# Editing a minibinder against a PadR-family regulator

The surface covered by this minibinder lay across two helical regions of the target, an Actinomycetes protein containing a PadR N-terminal domain. One region was rich in polar side chains, while the other mixed hydrophobic and charged ones. All structures and binding effects here were model predictions, and experiments might disagree.

Target: MSSIRLFILDAFERYGEMHGHQLRQQAEQERIALWTDVSVGALYGAIKRLAADGLLAEVRTEREGNFPERQVYAITDAGRALLQTLHQTTLLEITYKPDPFDLALARLDPERLDDLPRTIQERIDTYETLLAKTVANNERAHPWLSVGEDVVISHGEHRLRSEIGWLQHVQEQLPAIIADERARVEPDRATP

Starting binder: VEILRELDPDSAAFAFVFRRLAREAGARNDGATLEALARYRSENGDGLPTELQRILEAFVERNR

Predicted complex (target, then binder):
């Protein structure tokens, strides 16, 4: 399930009547595409679908300066009911995204095995740099945030630490990985 | 407002702090902070987010 309906219905409930451009401006300010699965480009179509389903109402048209006339929407009672349901279901839903790194590690190039330890160390170093930057940024923000907001931004720190820990395990396994890959290149000599 | 210059502008943390500053300034009728936030957005070539615009409009109406 995409969280785009949750974002849109919540935004209309919190901010009131808006046309699509206003919602896009707010989504860009919230950096929504950076920390959720919401695509800013999908907002217009999703608003129209929510209106067609009676979850938003078309309330009037407006013109701002030299911009074209735009349809203003408001959340309906049905929209509020769905918002409540979406909050609960989203809190329970598990999100699971495959990592392209795993494909590369499962399909190693036998001609490049000697480079692999350096490649893994470079990846760890990149994660550690990103973690340090993330921690410093979050610590500066912490005094200004609610507990919930602080917990949300800390999720990135936990994920980065988990990735580093896993890569350190990969690093420990590298001698065995390389030896096994080399044995498989010579199939008539392979052990069982 | 100065905290915003110390944060990564491409982070959720930045967005959360901006929103908190705007809402708290609106709630305590702090025109100076609201104007500073609007100026910060203008200086960075950004339009006003809808929430800040609504807070500013309410502030102007209350202080007419």

Each design was made from, and compared with, the best so far, called the template. Edited residues belong to the binder, and the partners they touch belong to the target.

## 1. Positions 8, 13 and 18

The edits were p.Asp8Gln, p.Ala13Trp and p.Phe18Asn. Asp8's backbone had hydrogen-bonded to Asn137, Ala13 had touched Ile153, and Phe18 had rested on Gln29.

This design was expected to be a much weaker binder. No reliable pose emerged, perhaps because tryptophan overfilled alanine's space.

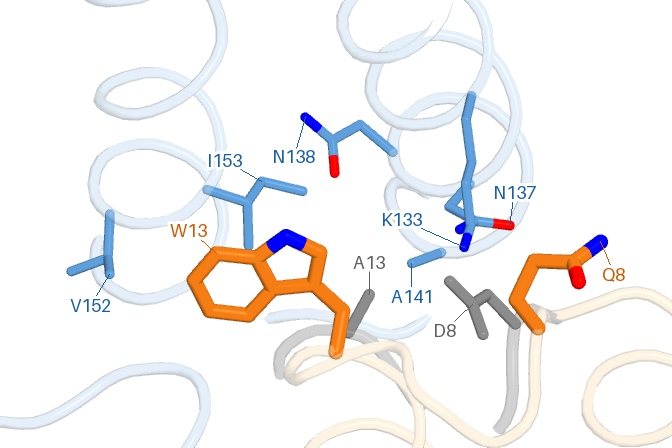
Edits p.Ala13Trp and p.Asp8Gln with target Asn137 and Ile153, showing old side chains in gray, new ones in orange and target residues in blue. The close-ups each come from a single predicted structure, whose polar contacts are dashed; the text counts only contacts that most of the models share.

## 2. Positions 13, 19 and 54

Next came p.Ala13Met, p.Arg19Trp and p.Arg54Gly. Ala13 had contacted Ile153, Arg19 had hydrogen-bonded to Tyr15, and Arg54 to the backbone of Tyr15 and Glu17.

Predicted binding diminished sharply, and the binder's placement was uncertain. Crowding at 13 and the removal of two hydrogen-bonding arginines were both plausible causes.

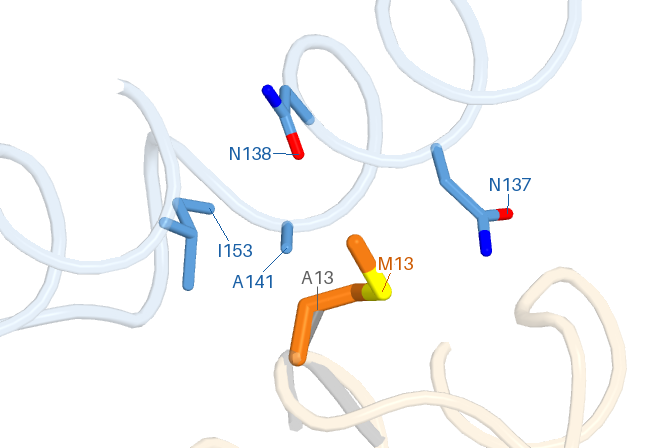
Edit p.Ala13Met with target Asn137, Ala141 and Ile153.

## 3. Positions 6, 16 and 54

This design combined p.Glu6Tyr, p.Phe16Tyr and p.Arg54Lys. Glu6 had grazed Asn137 and Arg140, Phe16 had nestled among Trp35, Glu149, Val152 and Ile153, and Arg54 had bonded to target backbone.

It was inferior by the score. Lys54 kept those bonds and Tyr6's backbone bonded to Arg140, while Tyr16 traded Val152 for Leu145. Its hydroxyl may have suited that largely hydrophobic patch less well.

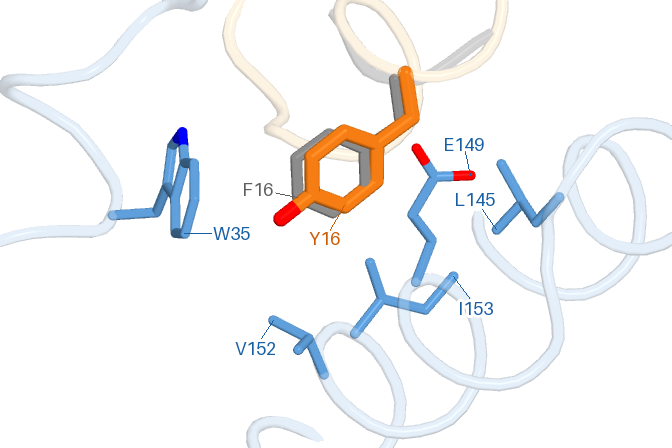
Edit p.Phe16Tyr with target Trp35, Leu145, Val152 and Ile153.

## 4. Positions 6, 7 and 51

The edits were p.Glu6Gln, p.Leu7Ile and p.Glu51Trp. Glu6 had been peripheral, Leu7 had lain against Arg140 and Ala141, and Glu51 had touched Tyr15 with its backbone bonded to Gln26.

Together they were expected to reduce affinity. Ile7 added Asn137 and Trp51 bonded to Glu30, but the backbone bond to Gln26 vanished, as did binder Ser11's bond to Asn137. The losses may have outweighed the gains.

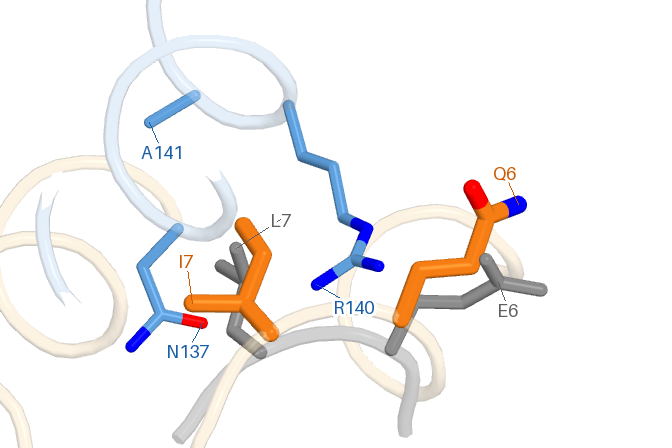
Edits p.Leu7Ile and p.Glu6Gln with target Asn137, Arg140 and Ala141.

## 5. Positions 13, 47 and 51

Here p.Ala13Ile joined p.Gly47Asn and p.Glu51Val. Ala13 had met Ile153, Gly47 had brushed Gln25, and Glu51 had engaged Tyr15 and Gln26.

The design was far inferior by the score and had no dependable pose. Every larger residue tried at 13 had now coincided with that result, suggesting limited room, though none was tested alone.

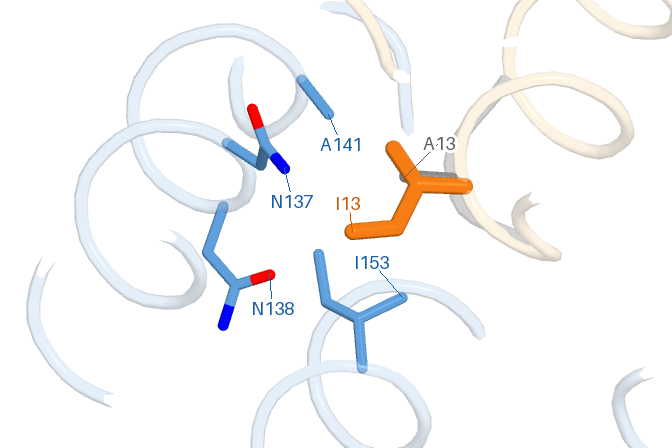
Edit p.Ala13Ile with target Asn137, Ala141 and Ile153.

## 6. Positions 12, 14 and 16

This design carried p.Ala12Ile, p.Phe14Ser and p.Phe16Tyr in the second helix. Ala12 had touched Trp35, Phe14 had leaned on Arg31, and Phe16 had filled the patch between Trp35 and Ile153.

Expected affinity was essentially unchanged, and the template stayed. Ile12 reached both Trp35 and Ile153, possibly offsetting Ser14's lost contact and Tyr16's withdrawal from Trp35 and Val152.

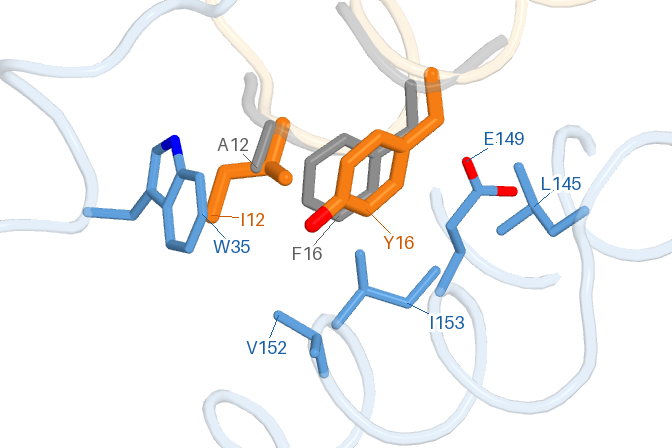
Edits p.Phe16Tyr and p.Ala12Ile with target Trp35, Val152 and Ile153.

## 7. Positions 9, 20 and 51

The edits were p.Pro9Leu, p.Arg20Met and p.Glu51Gln. Pro9's backbone had bonded to Arg31, Arg20 had bonded to Ser146 and formed a salt bridge with Glu149, and Glu51 had met Tyr15 and Gln26.

They were predicted to diminish binding greatly. With no trustworthy pose, contacts could not explain why.

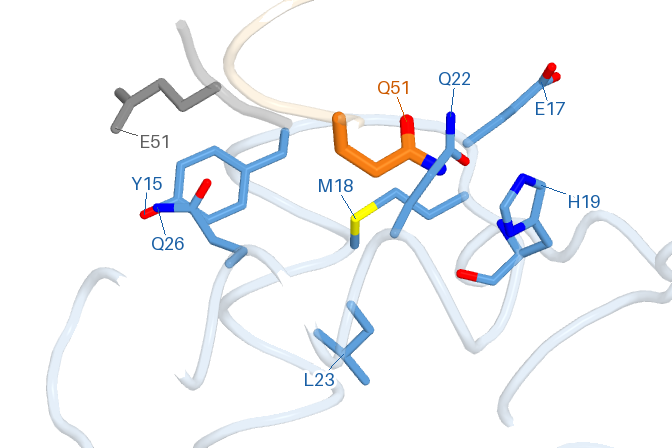
Edit p.Glu51Gln, overlaid on the template's pose, with target Tyr15, Gln22 and Gln26.

## 8. Positions 6, 9 and 47

Next were p.Glu6Pro, p.Pro9Met and p.Gly47Arg. Glu6 and Gly47 had made only glancing contacts, while Pro9's backbone had bonded to Arg31.

A much weaker binder was expected. Met9 kept that bond and Pro6 touched Arg140, but binder Ile3 lost Arg140, and binder Phe14 and Ala15 lost Arg31. Proline in the first helix, or replacing a flexible loop glycine, may have strained the backbone.

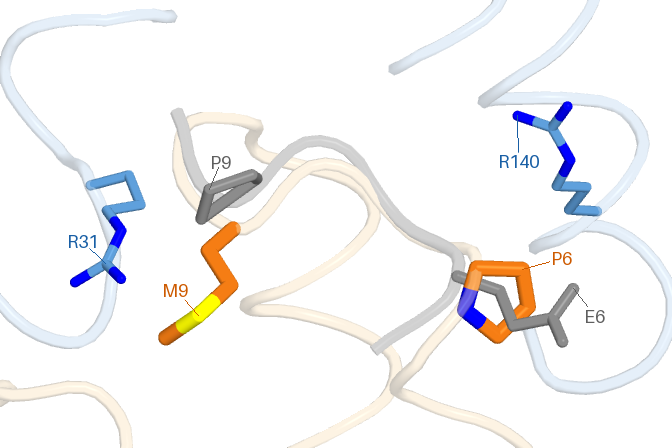
Edits p.Glu6Pro and p.Pro9Met with target Arg31 and Arg140.

## 9. Positions 9, 19 and 54

This design combined p.Pro9Ala, p.Arg19Lys and p.Arg54Tyr. Pro9 had bonded to Arg31, Arg19 to Tyr15 while sitting near the like-charged target Arg14, and Arg54 to target backbone.

By the score it was level with the template, which was retained. Ala9 preserved the backbone bond, Lys19 paired with Glu30, and Tyr54 lay on Tyr15 while bonding to Glu17's backbone. These contacts apparently substituted for the old ones.

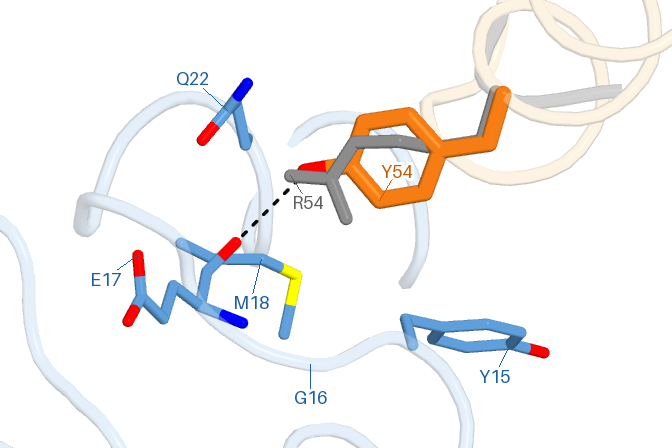
Edit p.Arg54Tyr with target Tyr15 and Glu17.

## 10. Positions 7, 18 and 54

The edits were p.Leu7Lys, p.Phe18Met and p.Arg54Lys. Leu7 had covered Arg140 and Ala141, Phe18 had touched Gln29, and Arg54 had held the backbone of Tyr15 and Glu17.

Expected affinity was reduced. The binder shifted: Lys7 bonded to Ala33's backbone, Met18 met Arg31, and Lys54 had no stable partner. Repulsion between Lys7 and Arg140 may have contributed.

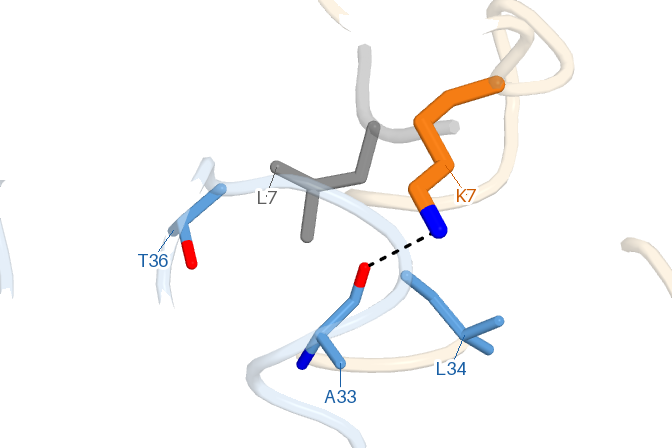
Edit p.Leu7Lys, with the template overlaid on the new pose, and target Ala33, Leu34 and Thr36.

## 11. Positions 3, 19 and 54

Here p.Ile3Asp accompanied p.Arg19Trp and p.Arg54Gln. Ile3 had packed against Arg140 and Trp144, Arg19 had bonded to Tyr15, and Arg54 to target backbone.

The set was predicted to diminish binding severely, and no convincing pose was found. Aspartate probably covered Trp144 poorly, although Trp19 had also featured in design 2.

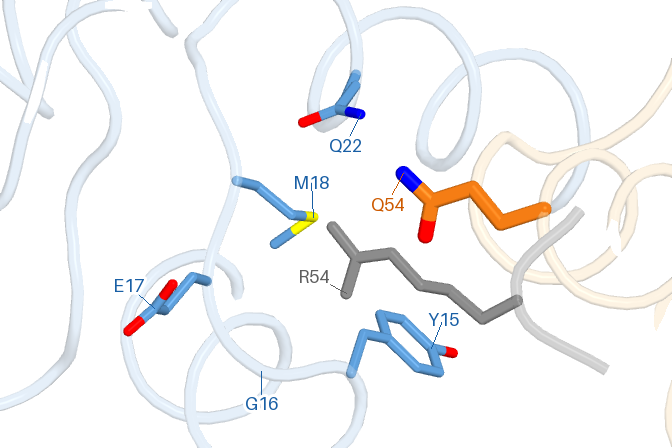
Edit p.Arg54Gln, overlaid on the template's pose, with target Tyr15 and Glu17.

## 12. Positions 15, 16 and 54

This design carried p.Ala15Leu, p.Phe16Tyr and p.Arg54Ala. Ala15 had fitted against Glu30 and Arg31, Phe16 against Trp35 and its neighbors, and Arg54 had bonded to target backbone.

It proved far inferior by the score. Leu15 only skimmed Glu30, Ala54 lost its partners, and both Tyr16 and binder Ala12 left Trp35. Leucine may have wedged the helix away.

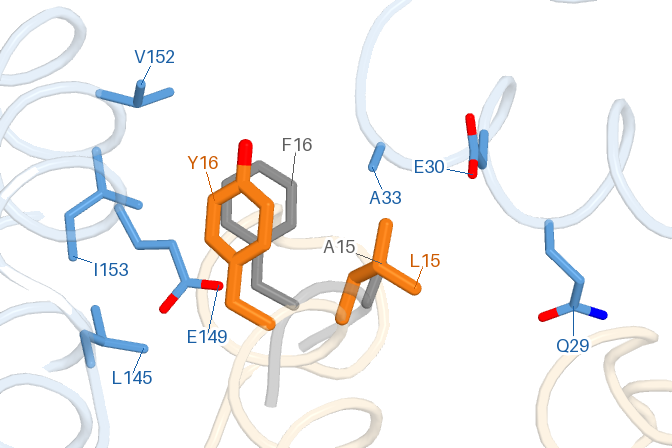
Edits p.Phe16Tyr and p.Ala15Leu with target Glu30, Leu145 and Ile153.

## 13. Positions 7, 41 and 54

The edits were p.Leu7Glu, p.Arg41Thr and p.Arg54Thr. Leu7 had touched Arg140 and Ala141, Arg41 had bonded to Gln29 near the like-charged Arg31, and Arg54 to target backbone.

The design was expected to be a weaker binder. Glu7 formed a salt bridge with Arg140 but left Ala141, and both threonines lacked steady partners, probably being too short.

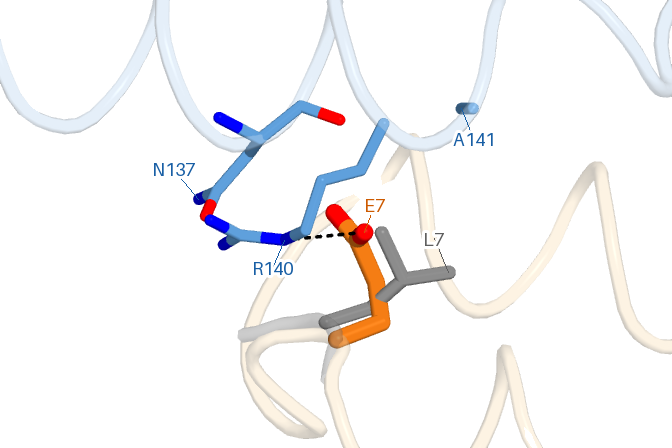
Edit p.Leu7Glu with target Asn137, Arg140 and Ala141.

## 14. Positions 12, 33 and 41

Next came p.Ala12Ile, p.Thr33Glu and p.Arg41Gln. Ala12 had touched Trp35, Thr33 had no lasting contact, and Arg41 had bonded to Gln29 beside Arg31.

These edits were predicted to boost binding, and the design became the template. Ile12 added Ile153, Gln41 kept the Gln29 bond without facing Arg31 with a positive charge, and Glu33 remained off the interface. Fuller packing and less repulsion were likely reasons, though neither was isolated.

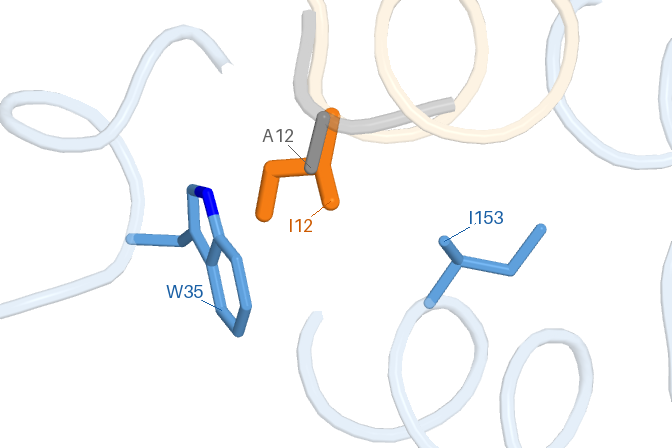
Edit p.Ala12Ile with target Trp35 and Ile153.

## 15. Positions 7, 14 and 20

This design added p.Leu7Phe, p.Phe14Gln and p.Arg20Val. Leu7 had lain on Arg140 and Ala141, Phe14 on Arg31, and Arg20 had paired with Glu149.

The combination was expected to enhance affinity and was carried forward as the template. Phe7 spanned Asn137, Arg140 and Ala141, while Gln14 and Val20 made only faint contacts. Binder Asp8 gained another bond to Asn137, and binder Asp10 a salt bridge with Arg31. A better-seated loop may have outweighed the losses, which included Ile12's contact with Ile153.

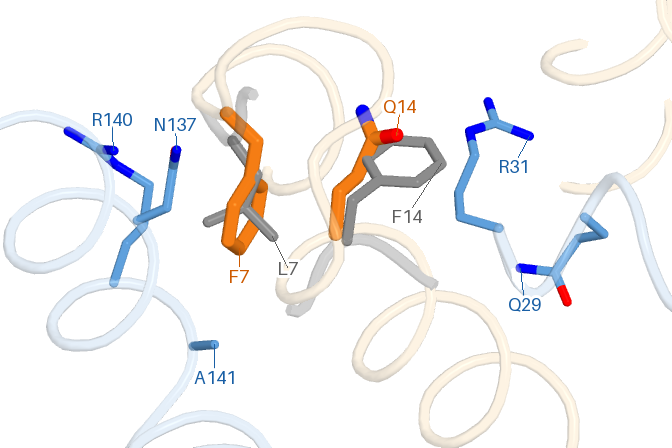
Edits p.Leu7Phe and p.Phe14Gln with target Arg31, Asn137, Arg140 and Ala141.

## 16. Positions 18, 23 and 51

The edits were p.Phe18Asn, p.Arg23His and p.Glu51Asn. Phe18 had rested on Gln29, Arg23 had formed a salt bridge with Glu149, and Glu51 had engaged Tyr15 and Gln26.

Predicted binding diminished steeply. The binder moved, with Asn18 bonding to Gln29's backbone while His23 and Asn51 lost their partners. Several anchors had probably gone at once.

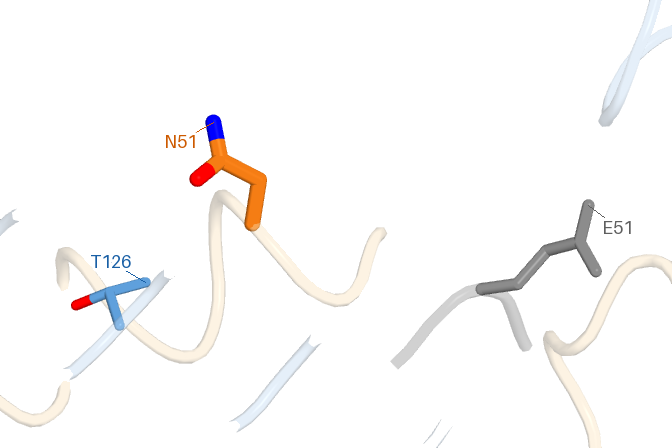
Edit p.Glu51Asn, with the template overlaid on the new pose, and target Thr126.

## 17. Positions 7, 10 and 11

This design combined p.Phe7Leu, p.Asp10Asn and p.Ser11Asp. Phe7 had covered Asn137, Arg140 and Ala141, Asp10 had paired with Arg31, and Ser11 had grazed Arg31 and Asn137.

It was inferior by the score. Leu7 kept the same partners and Asp11 bonded to Asn137, but neutral Asn10 lost the salt bridge and binder Asp8 lost its added bond to Asn137. Those polar losses may have mattered most.

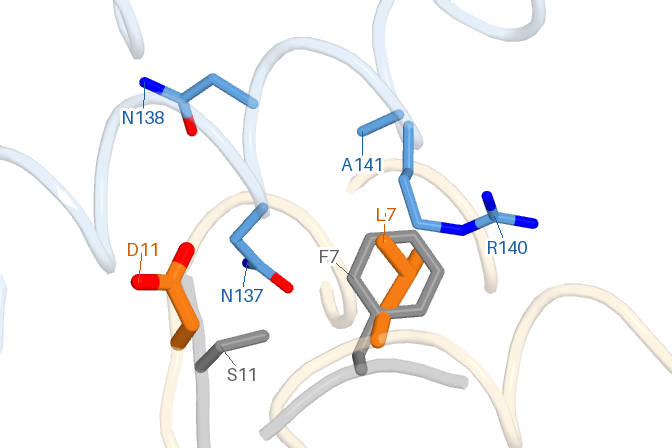
Edits p.Phe7Leu and p.Ser11Asp with target Asn137, Arg140 and Ala141.

## What the predictions favored

Design 15 was the overall best, retaining p.Leu7Phe, p.Ala12Ile, p.Phe14Gln, p.Arg20Val, p.Thr33Glu and p.Arg41Gln. It had a confidently modelled interface and was expected to be a far stronger binder than the start.

Final binder: VEILREFDPDSIAQAFVFRVLAREAGARNDGAELEALARYQSENGDGLPTELQRILEAFVERNR

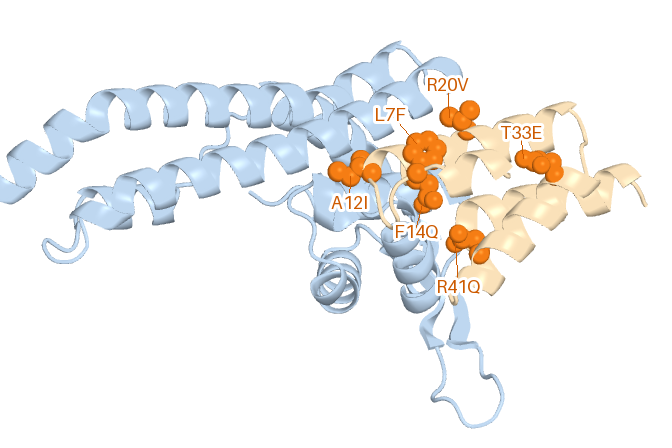
The final complex, with the target in pale blue, the binder in pale orange and changed side chains as orange spheres.

Because edits always came in groups, these preferences were inferences. The predictions favored hydrophobic binder side chains: Ile3, Val17 and Leu21 on target Trp144, Phe7 over target Arg140 and Ala141, Ile12 and Phe16 on target Trp35, and Phe18 on target Gln29. Small alanines suited binder positions 13 and 15.

Around that core, they favored binder Asp8 bonding to Asn137, Asp10 paired with Arg31, Arg19 with Glu30, Arg23 with Glu149, and neutral Gln41 near Gln29. In the binder's last helix, Thr50 and Glu51 held target Tyr15 and Gln26, and position 54 suited arginine or tyrosine, both able to reach Glu17's backbone.

The predictions argued against bulk at binder positions 13 and 15, charge at 3 or 7, short side chains at 54, and replacing Glu51.